Side-chain replacements in a minibinder against YvqF

The target was the cell wall-active antibiotics response 4TMS protein YvqF from Mucilaginibacter.

Target sequence: MNNQATFVFTNDDYINTTTIFGGIKKNIISKDFRGGRVSNIFGATELDFTNADIAGVAVLDISQCFGEVKIAVPNDWWIESNTTQFFATVEDNRTNAMNAYDSKKILVLRGTSVFGVVEILSNL

Starting binder sequence: SQKEANEELKNALLEGREAARRTVDRVSKKFKEEAKGNGEAAAIVEAIVDILYGFLPVLDETIDEIIANL

Computed backbone of the complex, before any changes:
């Protein structure tokens, strides 16, 4: 059995995900992803964009306290981190992210993370 | 069913507890390392880390109490 039974697939171009104690796993398959909002309190939020696409710039607004947000992002997307962090970390651990150099596909991370982790990965 | 709803709530609470623990571990390690060589920063980081690790048992006890009353 693979883990796809626990992932919710969404074709929505804009996402709004709230996790309060527990885990939410979403596979975003929109080919015109326009951005979203993630609220995560004492939880684990996993967003898989490996089957998604954006035409230019999409903004993901992350509000987090005592939690983890993991985001699988294609290697050819440029990540721009503009989050406010209080005792928190945002780490881009993608393999071969150099493929994103000069990319027109930009995912902007903003919002606030307090005692939280945001991790960007090539795969979840 | 009420039994199914309670089991989902229990599982969510346990998942959140584990996520909080992993987060505290990862953040504490990072900021302790970043504060090395700066005695004032290290003292502040250590105090915050102590508070975080003191909070985890309180979270555990609260979650245990909630689950026990399901």
């Amino acid at each position: 059995m693979n883990n796809q039974a626990t992932f919710v697939f969404t074709n929505d171009d804009y996402i709004n995900t709230t996790t309060i104690f527990g885990g939410i796993k979403k596979n975003i398959i929109s080919k015109d992803f326009r951005g979203g909002r993630v609220s995560n309190i004492f939880g684990a939020t996993e967003l898989d964009f490996t089957n998604a696409d954006i035409a230019g710039v999409a903004v993901l607004d992350i509000s987090q306290c005592f939690g983890e947000v993991k985001i699988a992002v294609p290697n050819d997307w440029w990540i721009e981190s503009n989050t406010t962090q209080f005792f928190a970390t945002v780490e881009d651990n993608r393999t071969n992210a150099m493929n994103a150099y000069d990319s027109k596909k930009i995912l902007v991370l903003r919002g606030t993370s307090v005692f939280g982790v945001v991790e960007i990965l090539s795969n979840l | 069913s009420q039994k199914e709803a309670n089991e989902e709530l229990k599982n969510a609470l346990l998942e959140g507890r584990e996520a909080a623990r992993r987060t505290v571990d990862r953040v504490s390690k990072k900021f302790k390392e970043e504060a090395k060589g700066n005695g004032e920063a290290a003292a502040i980081v250590e105090a915050i880390v102590d508070i975080l690790y003191g909070f985890l048992p309180v979270l555990d006890e609260t979650i245990d109490e909630i689950i026990a009353n399901l």

Nothing here was measured; all structures and outcomes were computed predictions.

In round 1, binding was modelled for A19G with R26Y, which hurt it. In the parent sequence, the best design so far, Ala19 on the binder's first helix rested against target Gly43. Binder Arg26 formed salt bridges with target Glu91 and Glu119 and lay against Val117. The variant could not be placed reliably on the target, so its contacts were unknown. Losing either the methyl group or the positive charge could have been responsible.

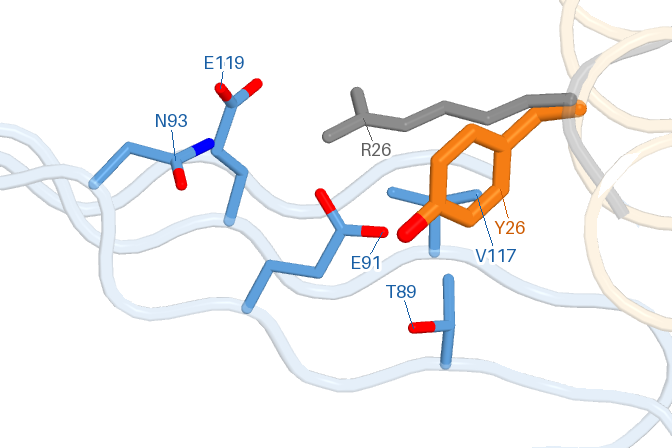
R26Y laid onto the parent's pose near target Glu91, Val117 and Glu119, with the old side chain gray, the new one orange and target residues blue. Only one of the repeated predictions is pictured each time, with dashes for its possible hydrogen bonds; only those that persist from model to model count as bonds in the text.

In round 2, A19G with R26E made the design bind worse in the prediction, again with no dependable pose. Glutamate at binder position 26 would face the target's Glu91 and Glu119, plausibly turning attraction into repulsion. Glycine also tends to destabilize helices, so the charge reversal could not be blamed alone.

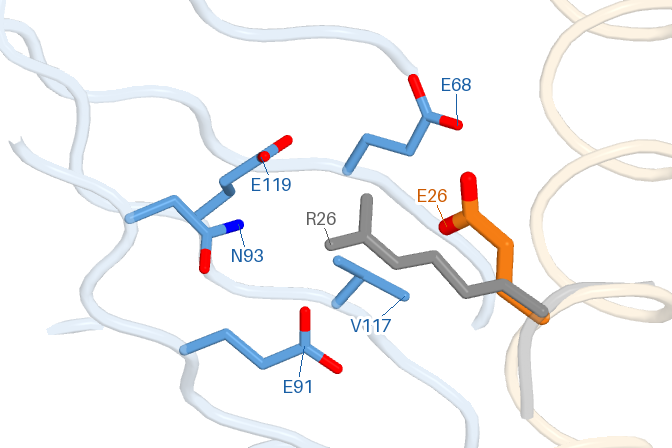
R26E laid onto the parent's pose, with target Glu68, Glu91, Val117 and Glu119.

In round 3, R26Y alone appeared detrimental to predicted binding. The variant's placement was uncertain, but changing binder Arg26 was evidently enough to do harm. Tyrosine could in principle cover target Val117, yet it has no positive charge to offer the nearby glutamates, which suggested that the salt bridges mattered.

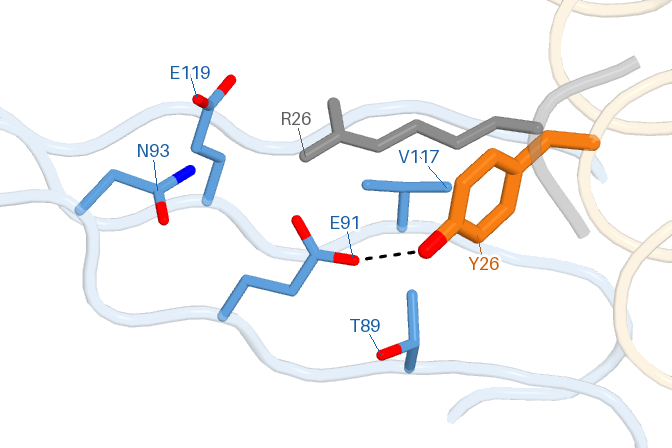
R26Y among target Thr89, Glu91, Val117 and Glu119.

As for A19L with R22K in round 4, the binder ended up with weaker predicted binding. Binder Arg22 had leaned on target Glu68 and formed a salt bridge with it. Lysine kept the charge but changed its reach and hydrogen-bonding geometry, while leucine added considerable bulk opposite target Gly43. With no trustworthy complex, neither explanation could be singled out.

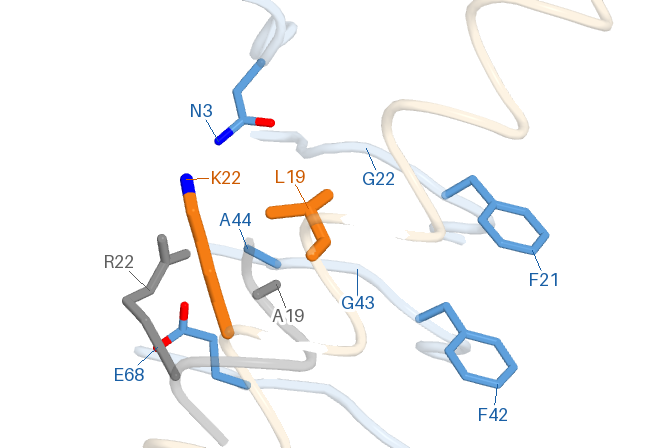
A19L and R22K near target Phe42, Gly43, Ala44 and Glu68.

When A12I and R22Y were made in round 5, predicted binding went down. Binder Ala12 had made a backbone-to-backbone hydrogen bond with target Gly22, which does not depend on a particular side chain. Tyrosine at position 22, however, could not have kept the salt bridge to target Glu68. That was a plausible cost, although the new contacts were unresolved and isoleucine may have contributed.

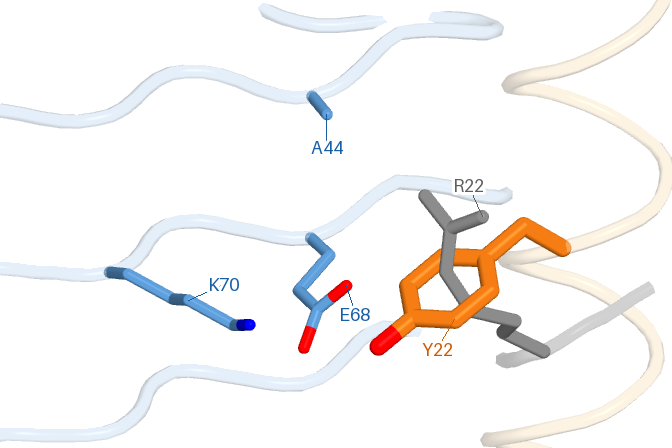
R22Y beside target Ala44, Glu68 and Lys70.

In round 6, A19V with R22S was predicted to be detrimental to binding relative to the parent sequence, and no clear binding mode emerged. Serine is short and uncharged, so it could not have reproduced the pairing of binder Arg22 with target Glu68. The effect of valine near target Gly43 could not be separated from that loss.

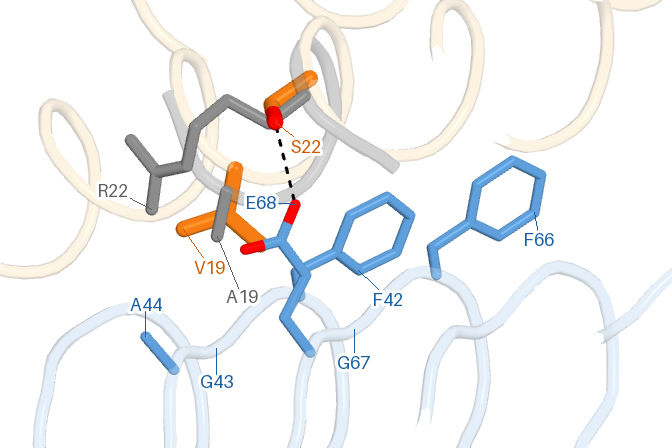
A19V and R22S with target Gly43, Ala44, Gly67 and Glu68.

In round 7, binding was computed for A19S alone, which weakened it. Serine added a hydroxyl where the binder's methyl group had met target Gly43. No reliable pose was available, but a reasonable inference was that this spot disfavored a polar group, which must shed water when buried. Serine also supports a helix less well than alanine.

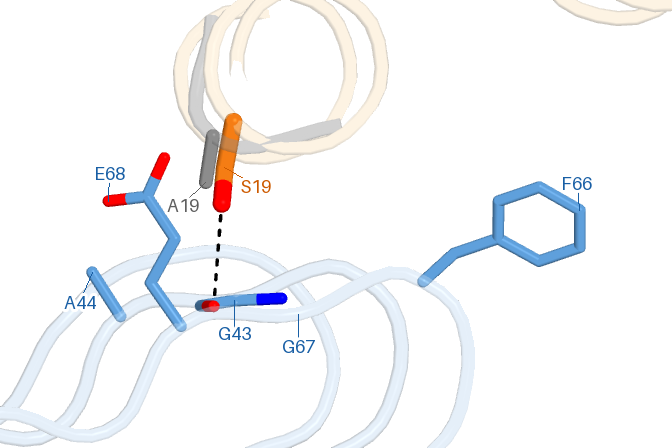
A19S near target Gly43, Ala44 and Gly67.

Round 8 introduced F31L, which made the design a poorer binder in the model. Binder Phe31, late in the first helix, had sat against target Phe87 and Ala88. Leucine is also hydrophobic, so that property alone apparently did not suffice. Its branched shape may have fitted less well, though the complex was too uncertain to show this.

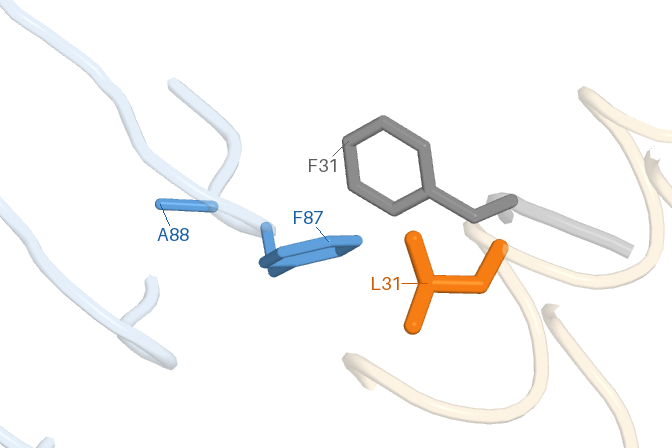
F31L beside target Phe87 and Ala88.

In round 9, R26A with F31A appeared harmful to modelled binding and left the binder without a well-defined position. Alanine could supply neither the charge that had engaged target Glu91 and Glu119 nor the reach that had covered target Phe87 and Ala88. The result agreed with the single replacements at these positions, without revealing each one's share.

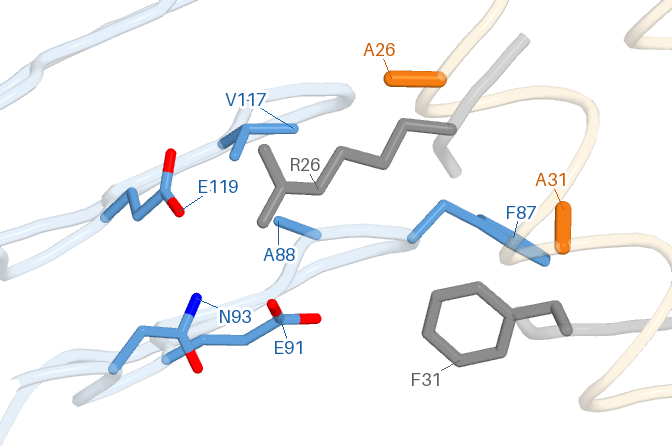
R26A and F31A with target Phe87, Ala88, Glu91 and Glu119.

When A12R was made in round 10, still on the starting design, predicted binding went up. Binder Arg12 kept the backbone hydrogen bond to target Gly22, settled against that residue, and added hydrogen bonds to the backbone of target Ile20 and Phe21. Arginine is long and rich in hydrogen-bond donors, which probably suited this accessible stretch of backbone. Elsewhere, binder Val45 lost contact with target Phe87. The variant became the parent sequence.

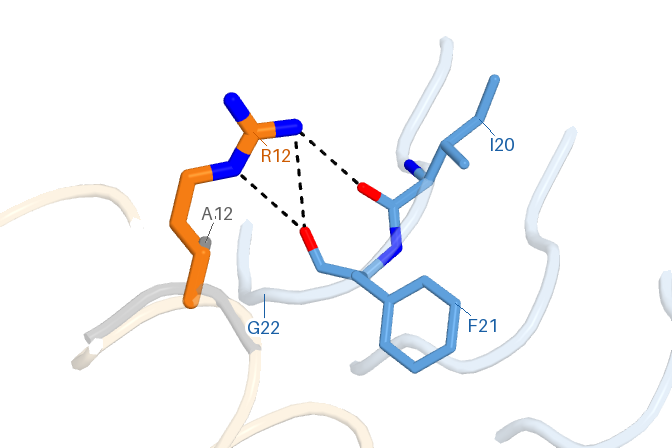
A12R alongside target Ile20, Phe21 and Gly22.

In round 11, R22N with F55M was expected to be strongly detrimental to binding relative to the new parent. Asparagine removed the charge facing target Glu68. Methionine replaced the ring of Phe55, on the binder's second helix, which had nestled against target Phe42 and Phe66. Ionic and aromatic interactions may therefore have suffered together, but there was no credible pose to confirm it.

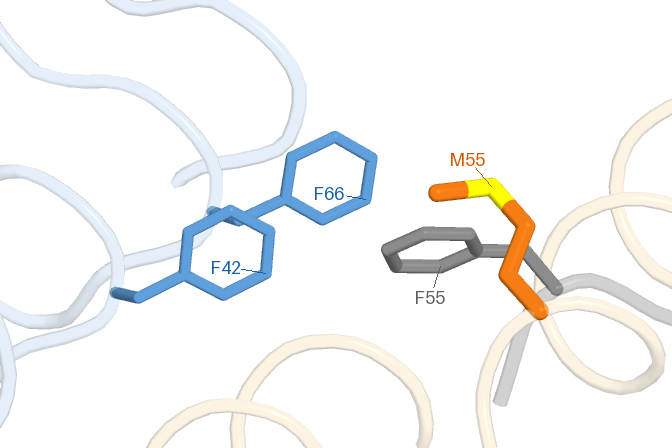
F55M beside target Phe42 and Phe66.

In round 12, binding was modelled for S1N with R22S, which reduced it and left the docking uncertain. Binder Ser1 had made no consistent contact with the target, so the lost salt bridge to target Glu68 was the likelier cause. This remained an inference, since binder Arg22 had again been changed along with another residue.

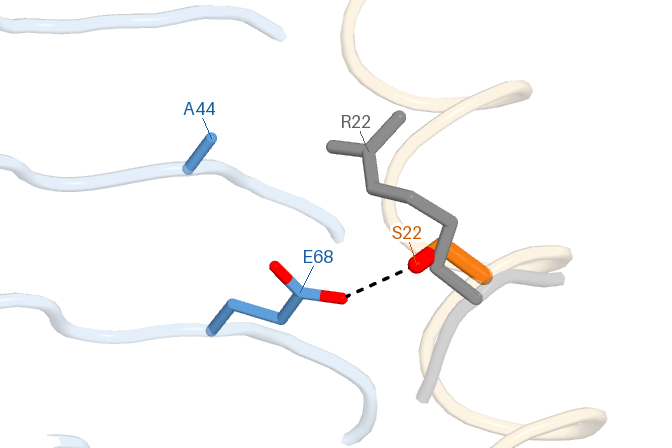
R22S near target Ala44 and Glu68.

In round 13, G16L with A19L made the design bind far worse in the prediction. Binder Gly16 had only grazed target Phe21, Gly22 and Phe42, and binder Ala19, a helical turn away, had met target Gly43. Leucines at both places may have held the helix away from the target. No dependable structure was obtained to show such crowding.

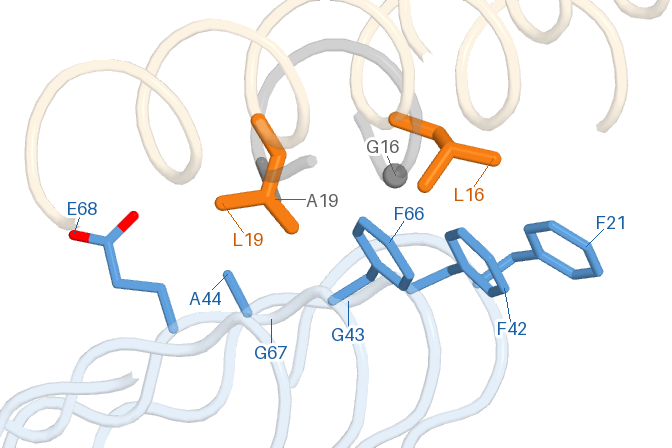
G16L and A19L with target Phe21, Phe42, Gly43 and Phe66.

In round 14, A19V with T23V appeared highly beneficial to predicted binding. Binder Val19 kept the contact with target Gly43 and also reached Gly67 and Glu68. Binder Thr23 had touched target Gly67 and Gly116 and hydrogen-bonded to the Gly67 backbone. Valine gave up that bond but lay against target Gly67, Glu68, Phe115 and Gly116.

Glycines leave a strand surface open, and compact nonpolar side chains probably filled that space well. Neither valine could be credited alone. A19V had also been part of the poorer variant in round 6, a reminder that a pair's result does not judge each member. Both replacements joined A12R in the parent sequence.

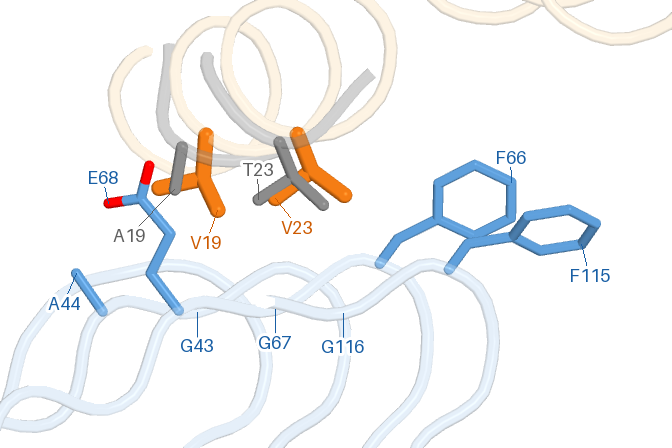
A19V and T23V with target Gly43, Gly67, Glu68, Phe115 and Gly116.

As for F31K with V49T in round 15, the binder ended up with better predicted binding. Binder Lys31 still lay against target Phe87 and now hydrogen-bonded to the Ala88 backbone. Lysine's hydrocarbon stem and polar tip may have served both purposes, as leucine could not. Binder Thr49 just brushed target Phe87, whereas Val49 in the parent had no stable target contact.

Elsewhere, binder Val27 gained contact with target Ala88 and binder Val45 regained target Phe87, while binder Lys30 lost its hydrogen bond to target Thr89. The gain belonged to the pair, and both replacements were carried forward.

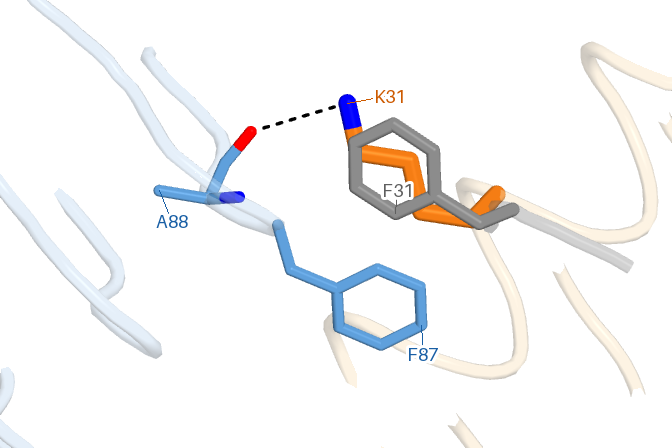
F31K beside target Phe87 and Ala88.

When I48A was made in round 16, computed binding fell. Position 48, on the binder's second helix, touched target Phe87 both before and after, so a change of partner did not explain the result. Alanine presumably covered less of the ring or gave less support to the packing between the binder's helices.

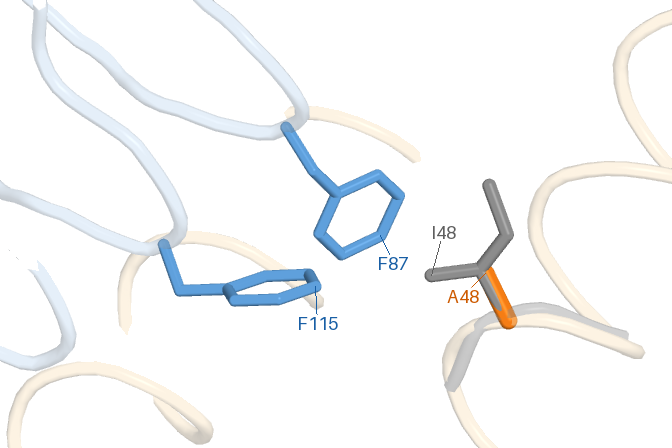
I48A near target Phe87 and Phe115.

In round 17, E15M with T49K was predicted to be about neutral for binding, and the parent sequence was kept. Binder Glu15 had rested on target Gly22 and hydrogen-bonded to the Gly23 backbone. Methionine lost the bond but lay across both glycines, perhaps an even trade. At binder position 49, lysine skimmed target Phe87 as lightly as threonine had.

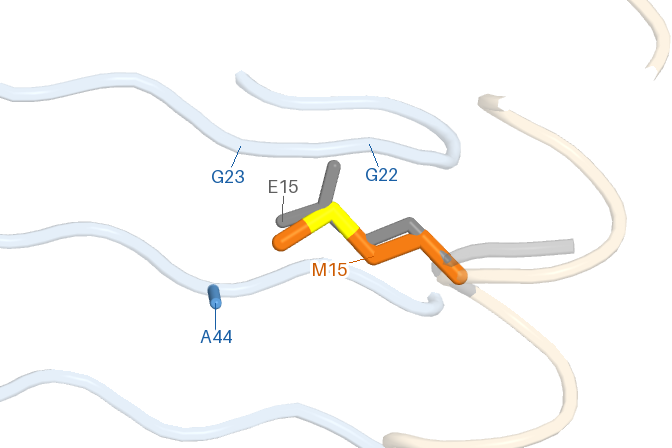
E15M with target Gly22, Gly23 and Ala44.

In round 18, binding was modelled for E15N with F55Y, which hurt it greatly. Binder Asn15 stayed against target Gly22 but lost the hydrogen bond to Gly23. Binder Tyr55 made no lasting target contact, where phenylalanine had engaged target Phe42 and Phe66. Binder Arg12 also lost its hydrogen bonds to target Phe21 and Gly22, although binder Val19 gained contact with target Phe42. Tyrosine's hydroxyl may have been unwelcome among nonpolar rings and shifted the binder, but the shorter asparagine could have contributed too.

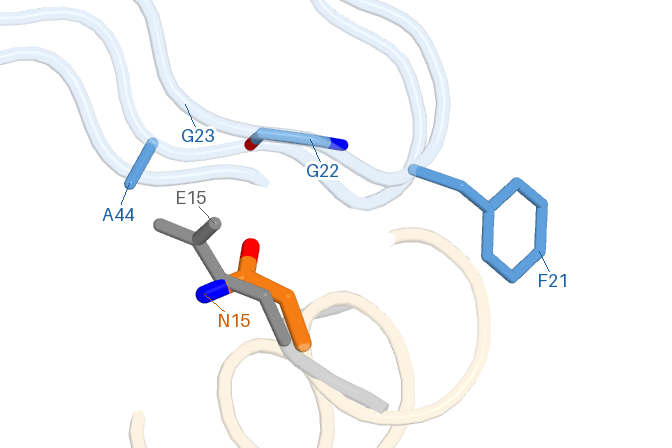
E15N near target Phe21, Gly22, Gly23 and Ala44.

The best design in the series was that of round 15. It carried A12R, A19V, T23V, F31K and V49T, had a confidently modelled interface, and was predicted to bind far better than the start.

Final binder sequence: SQKEANEELKNRLLEGREVARRVVDRVSKKKKEEAKGNGEAAAIVEAITDILYGFLPVLDETIDEIIANL

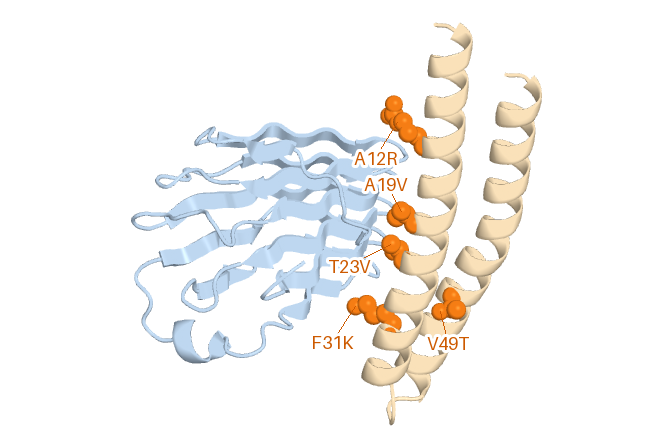
The whole final complex, with the target pale blue, the binder pale orange and the side chains that differ from the start as orange spheres.

Along the binder's first helix, the predictions favored compact nonpolar side chains flanked by long polar ones. Valines at 19 and 23, taken together, suited the open surface around target Gly43, Gly67 and Gly116. Arginine at 12 engaged the backbone of target Ile20 and Phe21, while arginines at 22 and 26 matched target Glu68, Glu91 and Glu119, with more direct evidence for position 26 than for 22. Lysine at 31, introduced with threonine at 49, suited target Phe87 and Ala88. Positions 15 and 49 seemed to allow some latitude.

On the second helix, the favored design presented large hydrophobic side chains to target Phe42, Phe66, Phe87 and Phe115. These included binder Ile48 and Phe55, supported by Val45, Leu52 and Leu59, which were never varied. Single replacements argued against serine at 19, tyrosine at 26, leucine at 31 and alanine at 48. Paired replacements argued, less directly, against giving up binder Arg22 or Phe55, placing glycine at 19, and crowding positions 16 and 19 with leucine.